# Interface edits in a minibinder against a DUF1819 family protein

The target is a DUF1819 family protein from Bacteroidota.

Target sequence: MLPEMSELARAGLEQGMAGIDKSSVVKGQRSKTISTQFREIKLRIDTLTGDQLEILANGDMVSQRQIALLSVCKAYAFIRDFVVEAVREKAIVFDYQLTEGEYVSFFRRKSQAHPELENLTENTAKKVRQVTFKFLEQTGLIDNVKSRKIIPQLVDEKVARAVVGDDPEWLKIYLMPDMELVNRAS

Starting binder sequence: HESREELKAKAILAAAKLGGMDPEKLEKLEEMFVEPFKAESEEEAVELFEKYKEKHPKLFEEFEELVLQ

Computed backbone of the complex, before any changes:
Amino acid sequence: MLPEMSELARAGLEQGMAGIDKSSVVKGQRSKTISTQFREIKLRIDTLTGDQLEILANGDMVSQRQIALLSVCKAYAFIRDFVVEAVREKAIVFDYQLTEGEYVSFFRRKSQAHPELENLTENTAKKVRQVTFKFLEQTGLIDNVKSRKIIPQLVDEKVARAVVGDDPEWLKIYLMPDMELVNRAS
Amino acid sequence: HESREELKAKAILAAAKLGGMDPEKLEKLEEMFVEPFKAESEEEAVELFEKYKEKHPKLFEEFEELVLQ
């Protein structure tokens, strides 16, 4: 739908802006920069249901990591789509090596649907890619940004219940095959 | 009996912890995130956020690198 496509493009641009906001740029725009930073923090946290927020705040490390991934995927449609459309598709066929080729193909496909992605500067596009892989590493979907080995996910039971109570489709970010997703949704 | 704002502040700290920030630095950040979440307007929240960022510029810069990248 058009609103969803706009949201995906906006999320990609905001992620690129977040990666650039560390440049030594003029203090005269301090209020705008601070509003963007606070809004970004708030955006990630405010995507969560009460049950999900409780797990992120007070859960064990595994559960916290799994909800942190959810918060990022909810806030940043570009990251969500990369996880579901590229990473998950590899894991489903037991191919656990994520390559730059998969990212390049994904980015090209998204750029066709979201032409504003083609307007990113080369530096911004590189930063978006770096942030994307860094999120995958930080949330445990890959072992690290160098080897990029996809890590099979065993979803914590409390996390699974909190996600199903929200929208079972979100279970796809944990690389869950359709058959298992259907079983948990029923 | 935690308030929603306290839960949000703890949630932000968990994200920074997962990004590799030291627990002692996380403890210092807690104050910075509880008060802005209690603000009644976005404008007030931004002012509070800026106030704490000015008090602890190096700490907040590290947080930004780990969480806001």

All structures and outcomes described here are computed predictions, unverified by experiment.

## Trial 1: L7Y, E42L, F49V

Binder L7 rests on target L53 and A57, E42 grazes target R39, and F49 lies against target F38 and I41. The variant's predicted binding underperforms the starting design, which remains the current lead. No reliable pose emerges. Tyrosine may crowd its site or valine may leave a gap, but the effects cannot be separated.

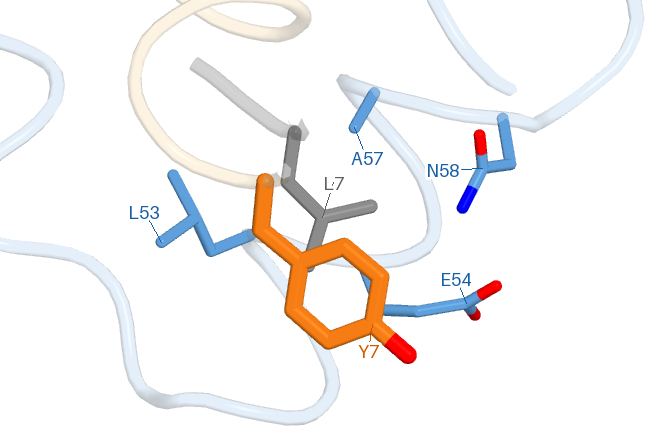
L7Y beside target L53, E54, A57 and N58, with the old side chain gray, the new one orange and target residues blue. The close-ups each come from a single predicted structure, whose polar contacts are dashed; the text follows the consensus of the predictions, so the two can differ.

## Trial 2: E2L, F63L

Binder loop residue E2 hydrogen-bonds to target N58 near the like-charged E54, while F63 covers target I41. With these edits, predicted binding is down against the current lead. The binder's placement becomes uncertain. Leucine's side chain cannot form the hydrogen bond, which may contribute.

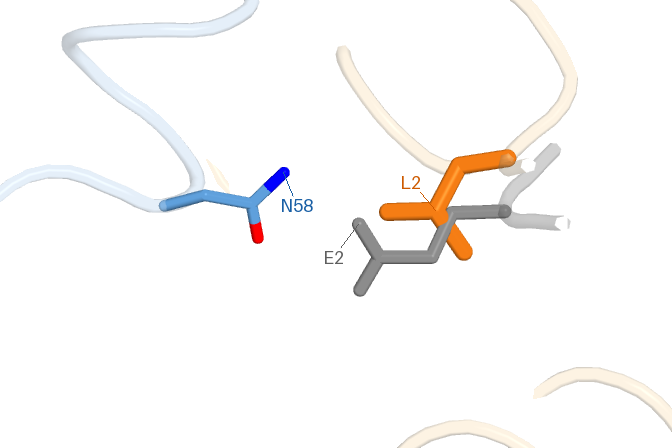
E2L beside target N58.

## Trial 3: F60M

Binder F60, in helix 4, only brushes target Q37. The computed consequence of F60M is preserved binding, and the edit is not retained. Methionine makes no lasting contact, suggesting a peripheral position.

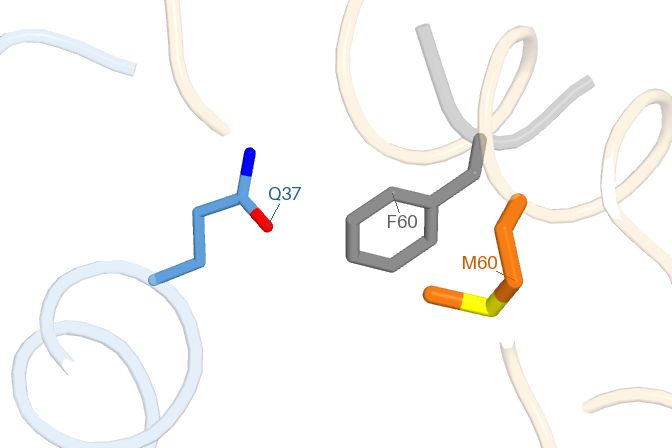
F60M beside target Q37.

## Trial 4: K10W

Binder K10, in helix 1, lies on target A57 and hydrogen-bonds to N58. The predicted call on K10W is worse. No dependable pose results; rigid, bulky tryptophan probably cannot mimic lysine's flexible stem and polar tip.

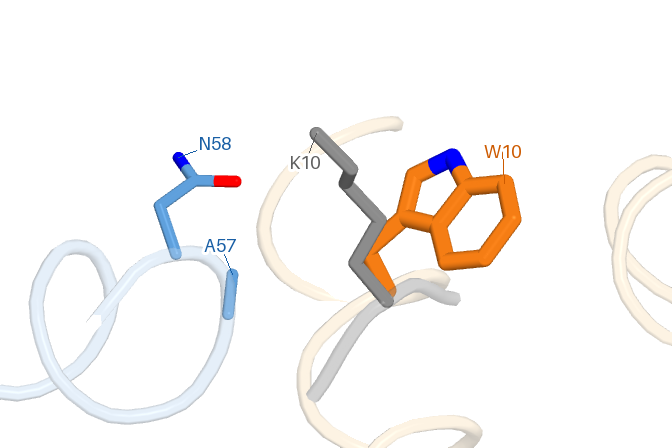
K10W beside target A57 and N58.

## Trial 5: F49W, E50Q, Q69N

In binder helix 3, F49 contacts target F38 and I41, and E50 meets target I34. The binder's terminal Q69 skims target R44, V131 and F135. The variant's modelled binding far outperforms the current lead, and all three edits carry forward.

The binder docks differently, with W49 and Q50 lacking steady contacts and N69 grazing target K42. These contacts do not explain the gain.

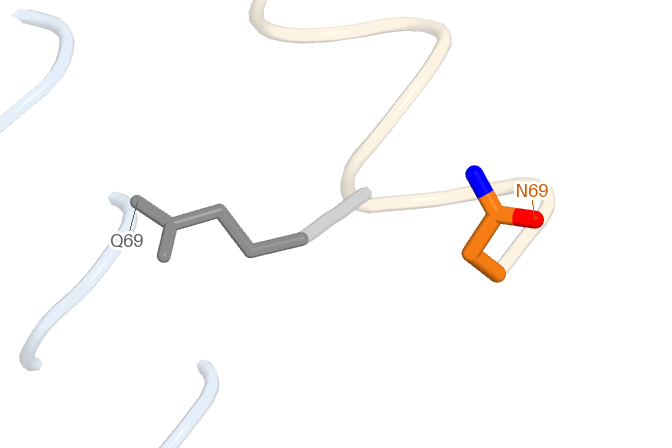
Q69N, with the old binder superimposed on the new pose.

## Trial 6: I12A

Binder I12, in helix 1, now presses against target F38, I41 and I45. With I12A, predicted binding is up, and the variant becomes the current lead.

Alanine only skims target I41 and I45, while binder K8, L29 and F33 gain packing against target L53, I34 and F38, respectively. K8 also escapes the like charge of target K42, though binder L66 leaves target R39. Less bulk probably lets neighboring side chains settle.

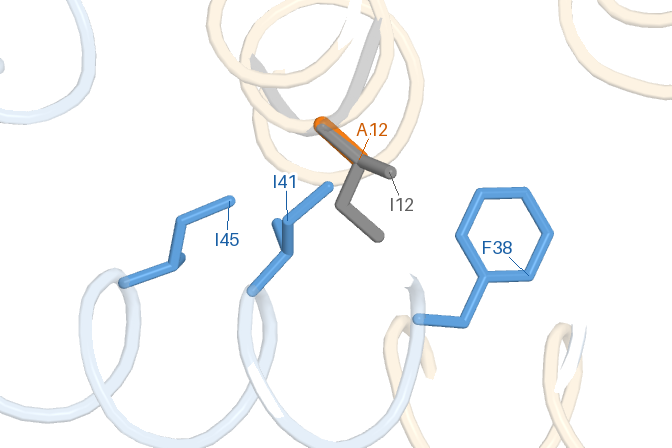
I12A beside target F38, I41 and I45.

## Trial 7: G19L, F33L, L66T

Binder G19 hydrogen-bonds through its backbone to target Q138. Binder F33 and L66 both contact target F38, with L66 also reaching target K42. The expected consequence is greatly weakened binding, so the current lead stands.

In a shifted pose, L19 packs against target Q138 without the hydrogen bond, and L33 and T66 disengage. Binder P36 and F37 take over at target F38, apparently without making up the losses.

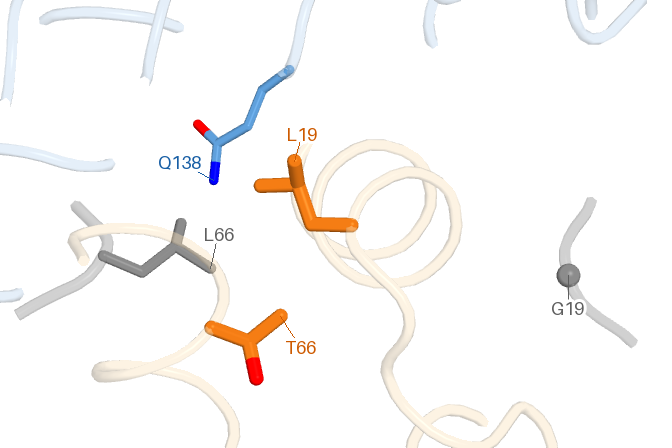
L66T and G19L with target Q138, the old binder overlaid on the new pose.

## Trial 8: F33Y, E62R

Binder F33 touches target F38, while E62 lies against target S35 and forms a salt bridge with R39. The computed call is far worse. Y33 keeps its contact, but R62, now against target S35 and F38, puts a positive charge near R39. Exchanging attraction for repulsion is the likelier cause, although neither edit is tested alone.

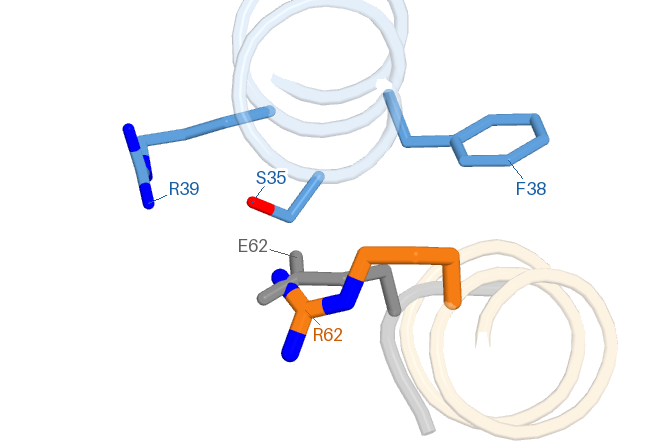
E62R beside target S35, F38 and R39.

## Trial 9: Q50E

Binder Q50, here reverted to glutamate, has no persistent target contact. The variant's predicted binding underperforms the current lead. E50 also makes none, while binder K8 and L18 lose target L53 and Q64, respectively. The neutral amide seems preferable, for reasons direct contacts do not reveal.

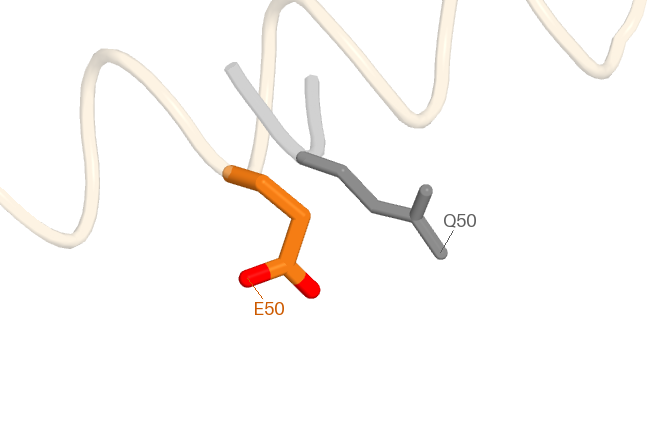
Q50E, with no target residue close enough to draw.

## Trial 10: A15M, P36I

Binder A15, in helix 1, touches target I41; P36, in helix 2, has no steady partner. With both edits, modelled binding is up, and the variant becomes the current lead.

The pose shifts, placing M15 against target R44 and I45, and I36 against target F38. Binder K17 gains target M61 and a hydrogen bond to Q64, while G19 loses its bond to target Q138. Both larger side chains plausibly bury more nonpolar surface.

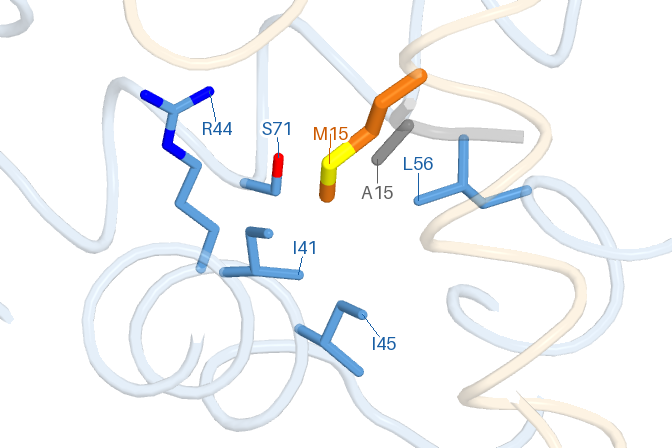
A15M among target I41, R44, I45, L56 and S71.

## Trial 11: A11M, A45M, L68H

Binder A11 sits against target I45 and L56, A45 against target F38, and L68 against target Q37 and E40. The predicted consequence is sharply weakened binding. No credible pose is found. The alanines may occupy spaces too tight for methionine, though L68H could also contribute.

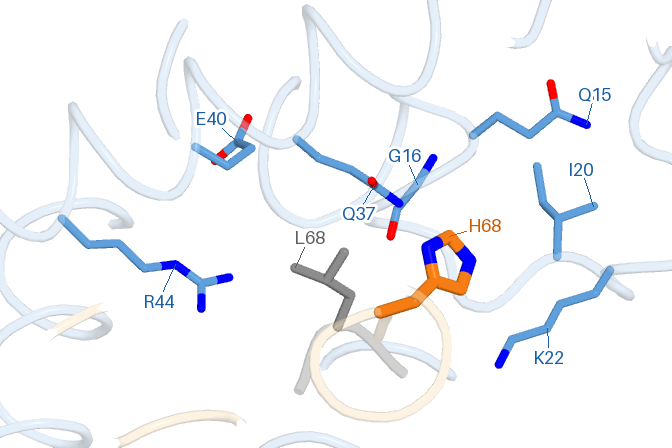
L68H with nearby target residues including Q37, E40 and R44.

## Trial 12: L7F, M15S, I36F

Binder L7 contacts target L53 and A57, M15 spans target R44 and I45, and I36 meets target F38. The modelled call is far worse. F36 keeps its partner, but F7 moves to target E54, and S15 merely grazes target A68. Binder K10 also loses its hydrogen bond. Poorer hydrophobic packing along helix 1 is a likely cause.

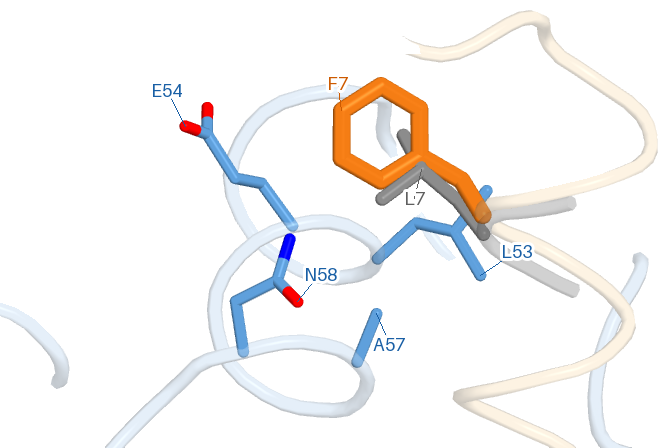
L7F beside target L53, E54, A57 and N58.

## Trial 13: K10E, V67M

Binder K10 engages target A57 and N58, and the V67 backbone hydrogen-bonds to target R44. The variant's computed binding falls far below the current lead. E10 still touches target A57 and M67 reaches target I41, but both positions lose their hydrogen bonds, which added packing apparently cannot replace.

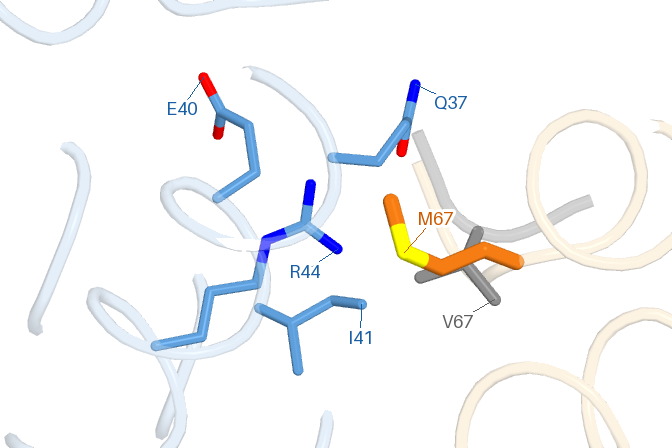
V67M beside target Q37, E40, I41 and R44.

## Trial 14: E2R, K8E, F63Q

Binder E2 hydrogen-bonds to target N58, and F63 covers target I41. Binder K8 lies across target I45 and L53 and forms a salt bridge with D46. With these edits, predicted binding is steeply down.

The pose shifts, leaving R2 and Q63 only brushing target N58 and Q37, respectively. E8 keeps target I45 but faces the negative D46. Repulsion, a lost hydrogen bond and lost aromatic packing may all contribute.

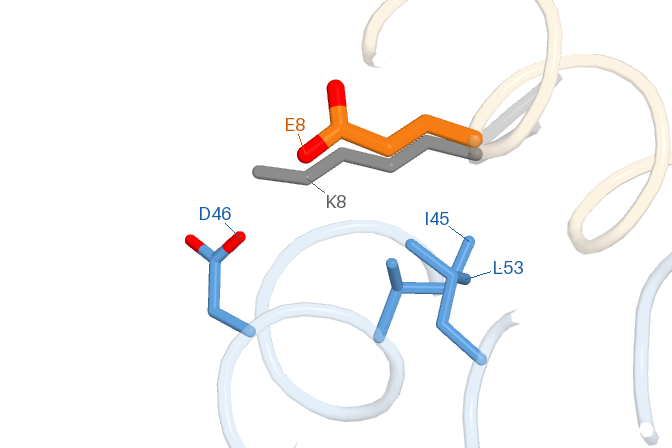
K8E beside target I45, D46 and L53.

## Trial 15: L7V

Binder L7 bridges target L53 and A57. The expected consequence of L7V is preserved binding, and leucine stays. Valine keeps target L53, while binder A11 trades target I45 for A57, perhaps compensating for the shorter side chain.

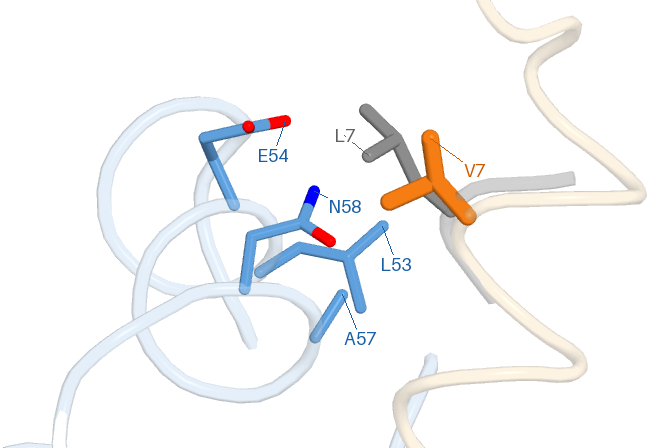
L7V beside target L53, E54, A57 and N58.

## Trial 16: F63Y, E64I

In binder helix 4, F63 contacts target I41 and E64 contacts target Q37. The predicted call is no real difference, and neither edit is kept. Both contacts persist, suggesting that the replacements pack comparably. New hydrogen bonds from binder W49 and K53 to target Q37 bring no evident net benefit.

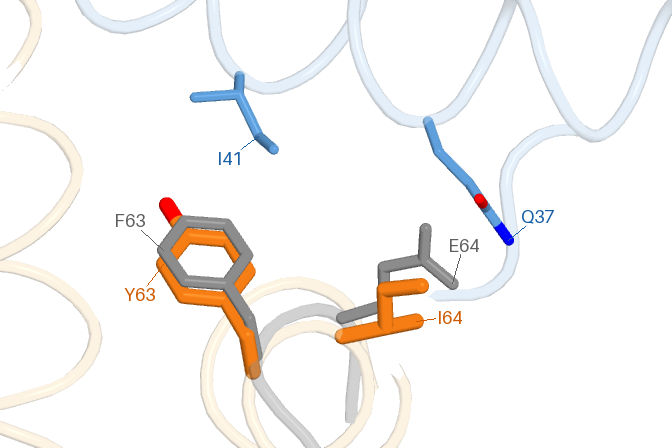
E64I and F63Y beside target Q37 and I41.

## Trial 17: K10R, L18Y, E64I

Binder K10 engages target A57 and N58, L18 rests on target M61, Q64 and R65, and E64 touches target Q37. The variant's predicted binding underperforms the current lead. R10 and I64 keep their partners, whereas Y18 exchanges target Q64 for A68. Since E64I is tolerated alongside F63Y, the bulkier Y18 is the main suspect, although it is not isolated.

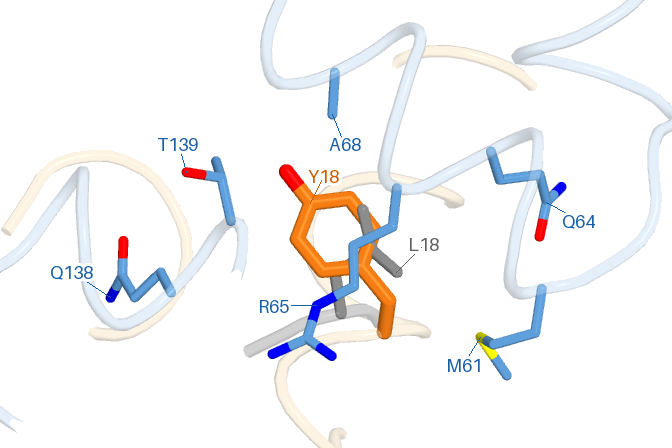
L18Y with nearby target residues including M61, Q64, R65 and A68.

## The design with I12A, A15M, P36I, F49W, E50Q and Q69N

The best design overall is the trial 10 variant, which has a confidently modelled interface and is predicted to bind far better than the start.

Final binder sequence: HESREELKAKAALAMAKLGGMDPEKLEKLEEMFVEIFKAESEEEAVELWQKYKEKHPKLFEEFEELVLN

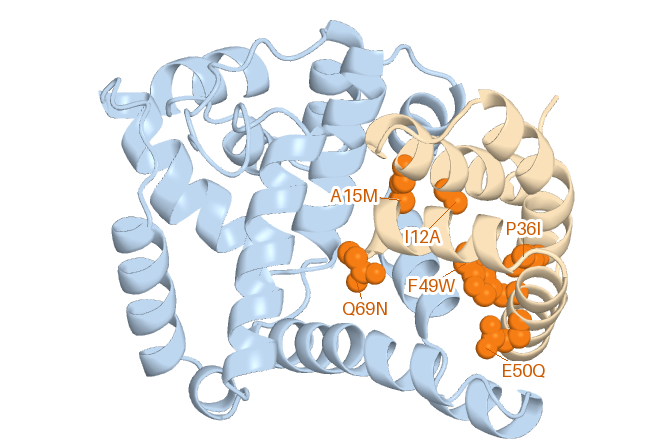
The final complex, with the target pale blue, the binder pale orange and side chains that differ from the start as orange spheres.

The predictions favor a binder whose helix 1 covers target I45, L53, L56, A57 and M61 with nonaromatic side chains: leucine or valine at 7, alanine at 11 and 14, methionine at 15 and leucine at 18. Alanine is preferred to isoleucine at 12. Target F38 and I41 form a second hydrophobic patch, served by binder I36, F37, A45, W49 and an aromatic ring at 63.

Around this core, the predictions favor binder K8 paired with target D46, binder E42 paired with target R39, and a flexible hydrogen-bond donor at 10 for target N58. They also favor glutamine over glutamate at 50, and keeping the backbone bond from binder V67 to target R44. They disfavor tryptophan at 10 and, on evidence from combined edits only, like charges facing target D46 or R39, aromatic rings at 7 or 18, extra bulk at 11 or 45, and serine at 15.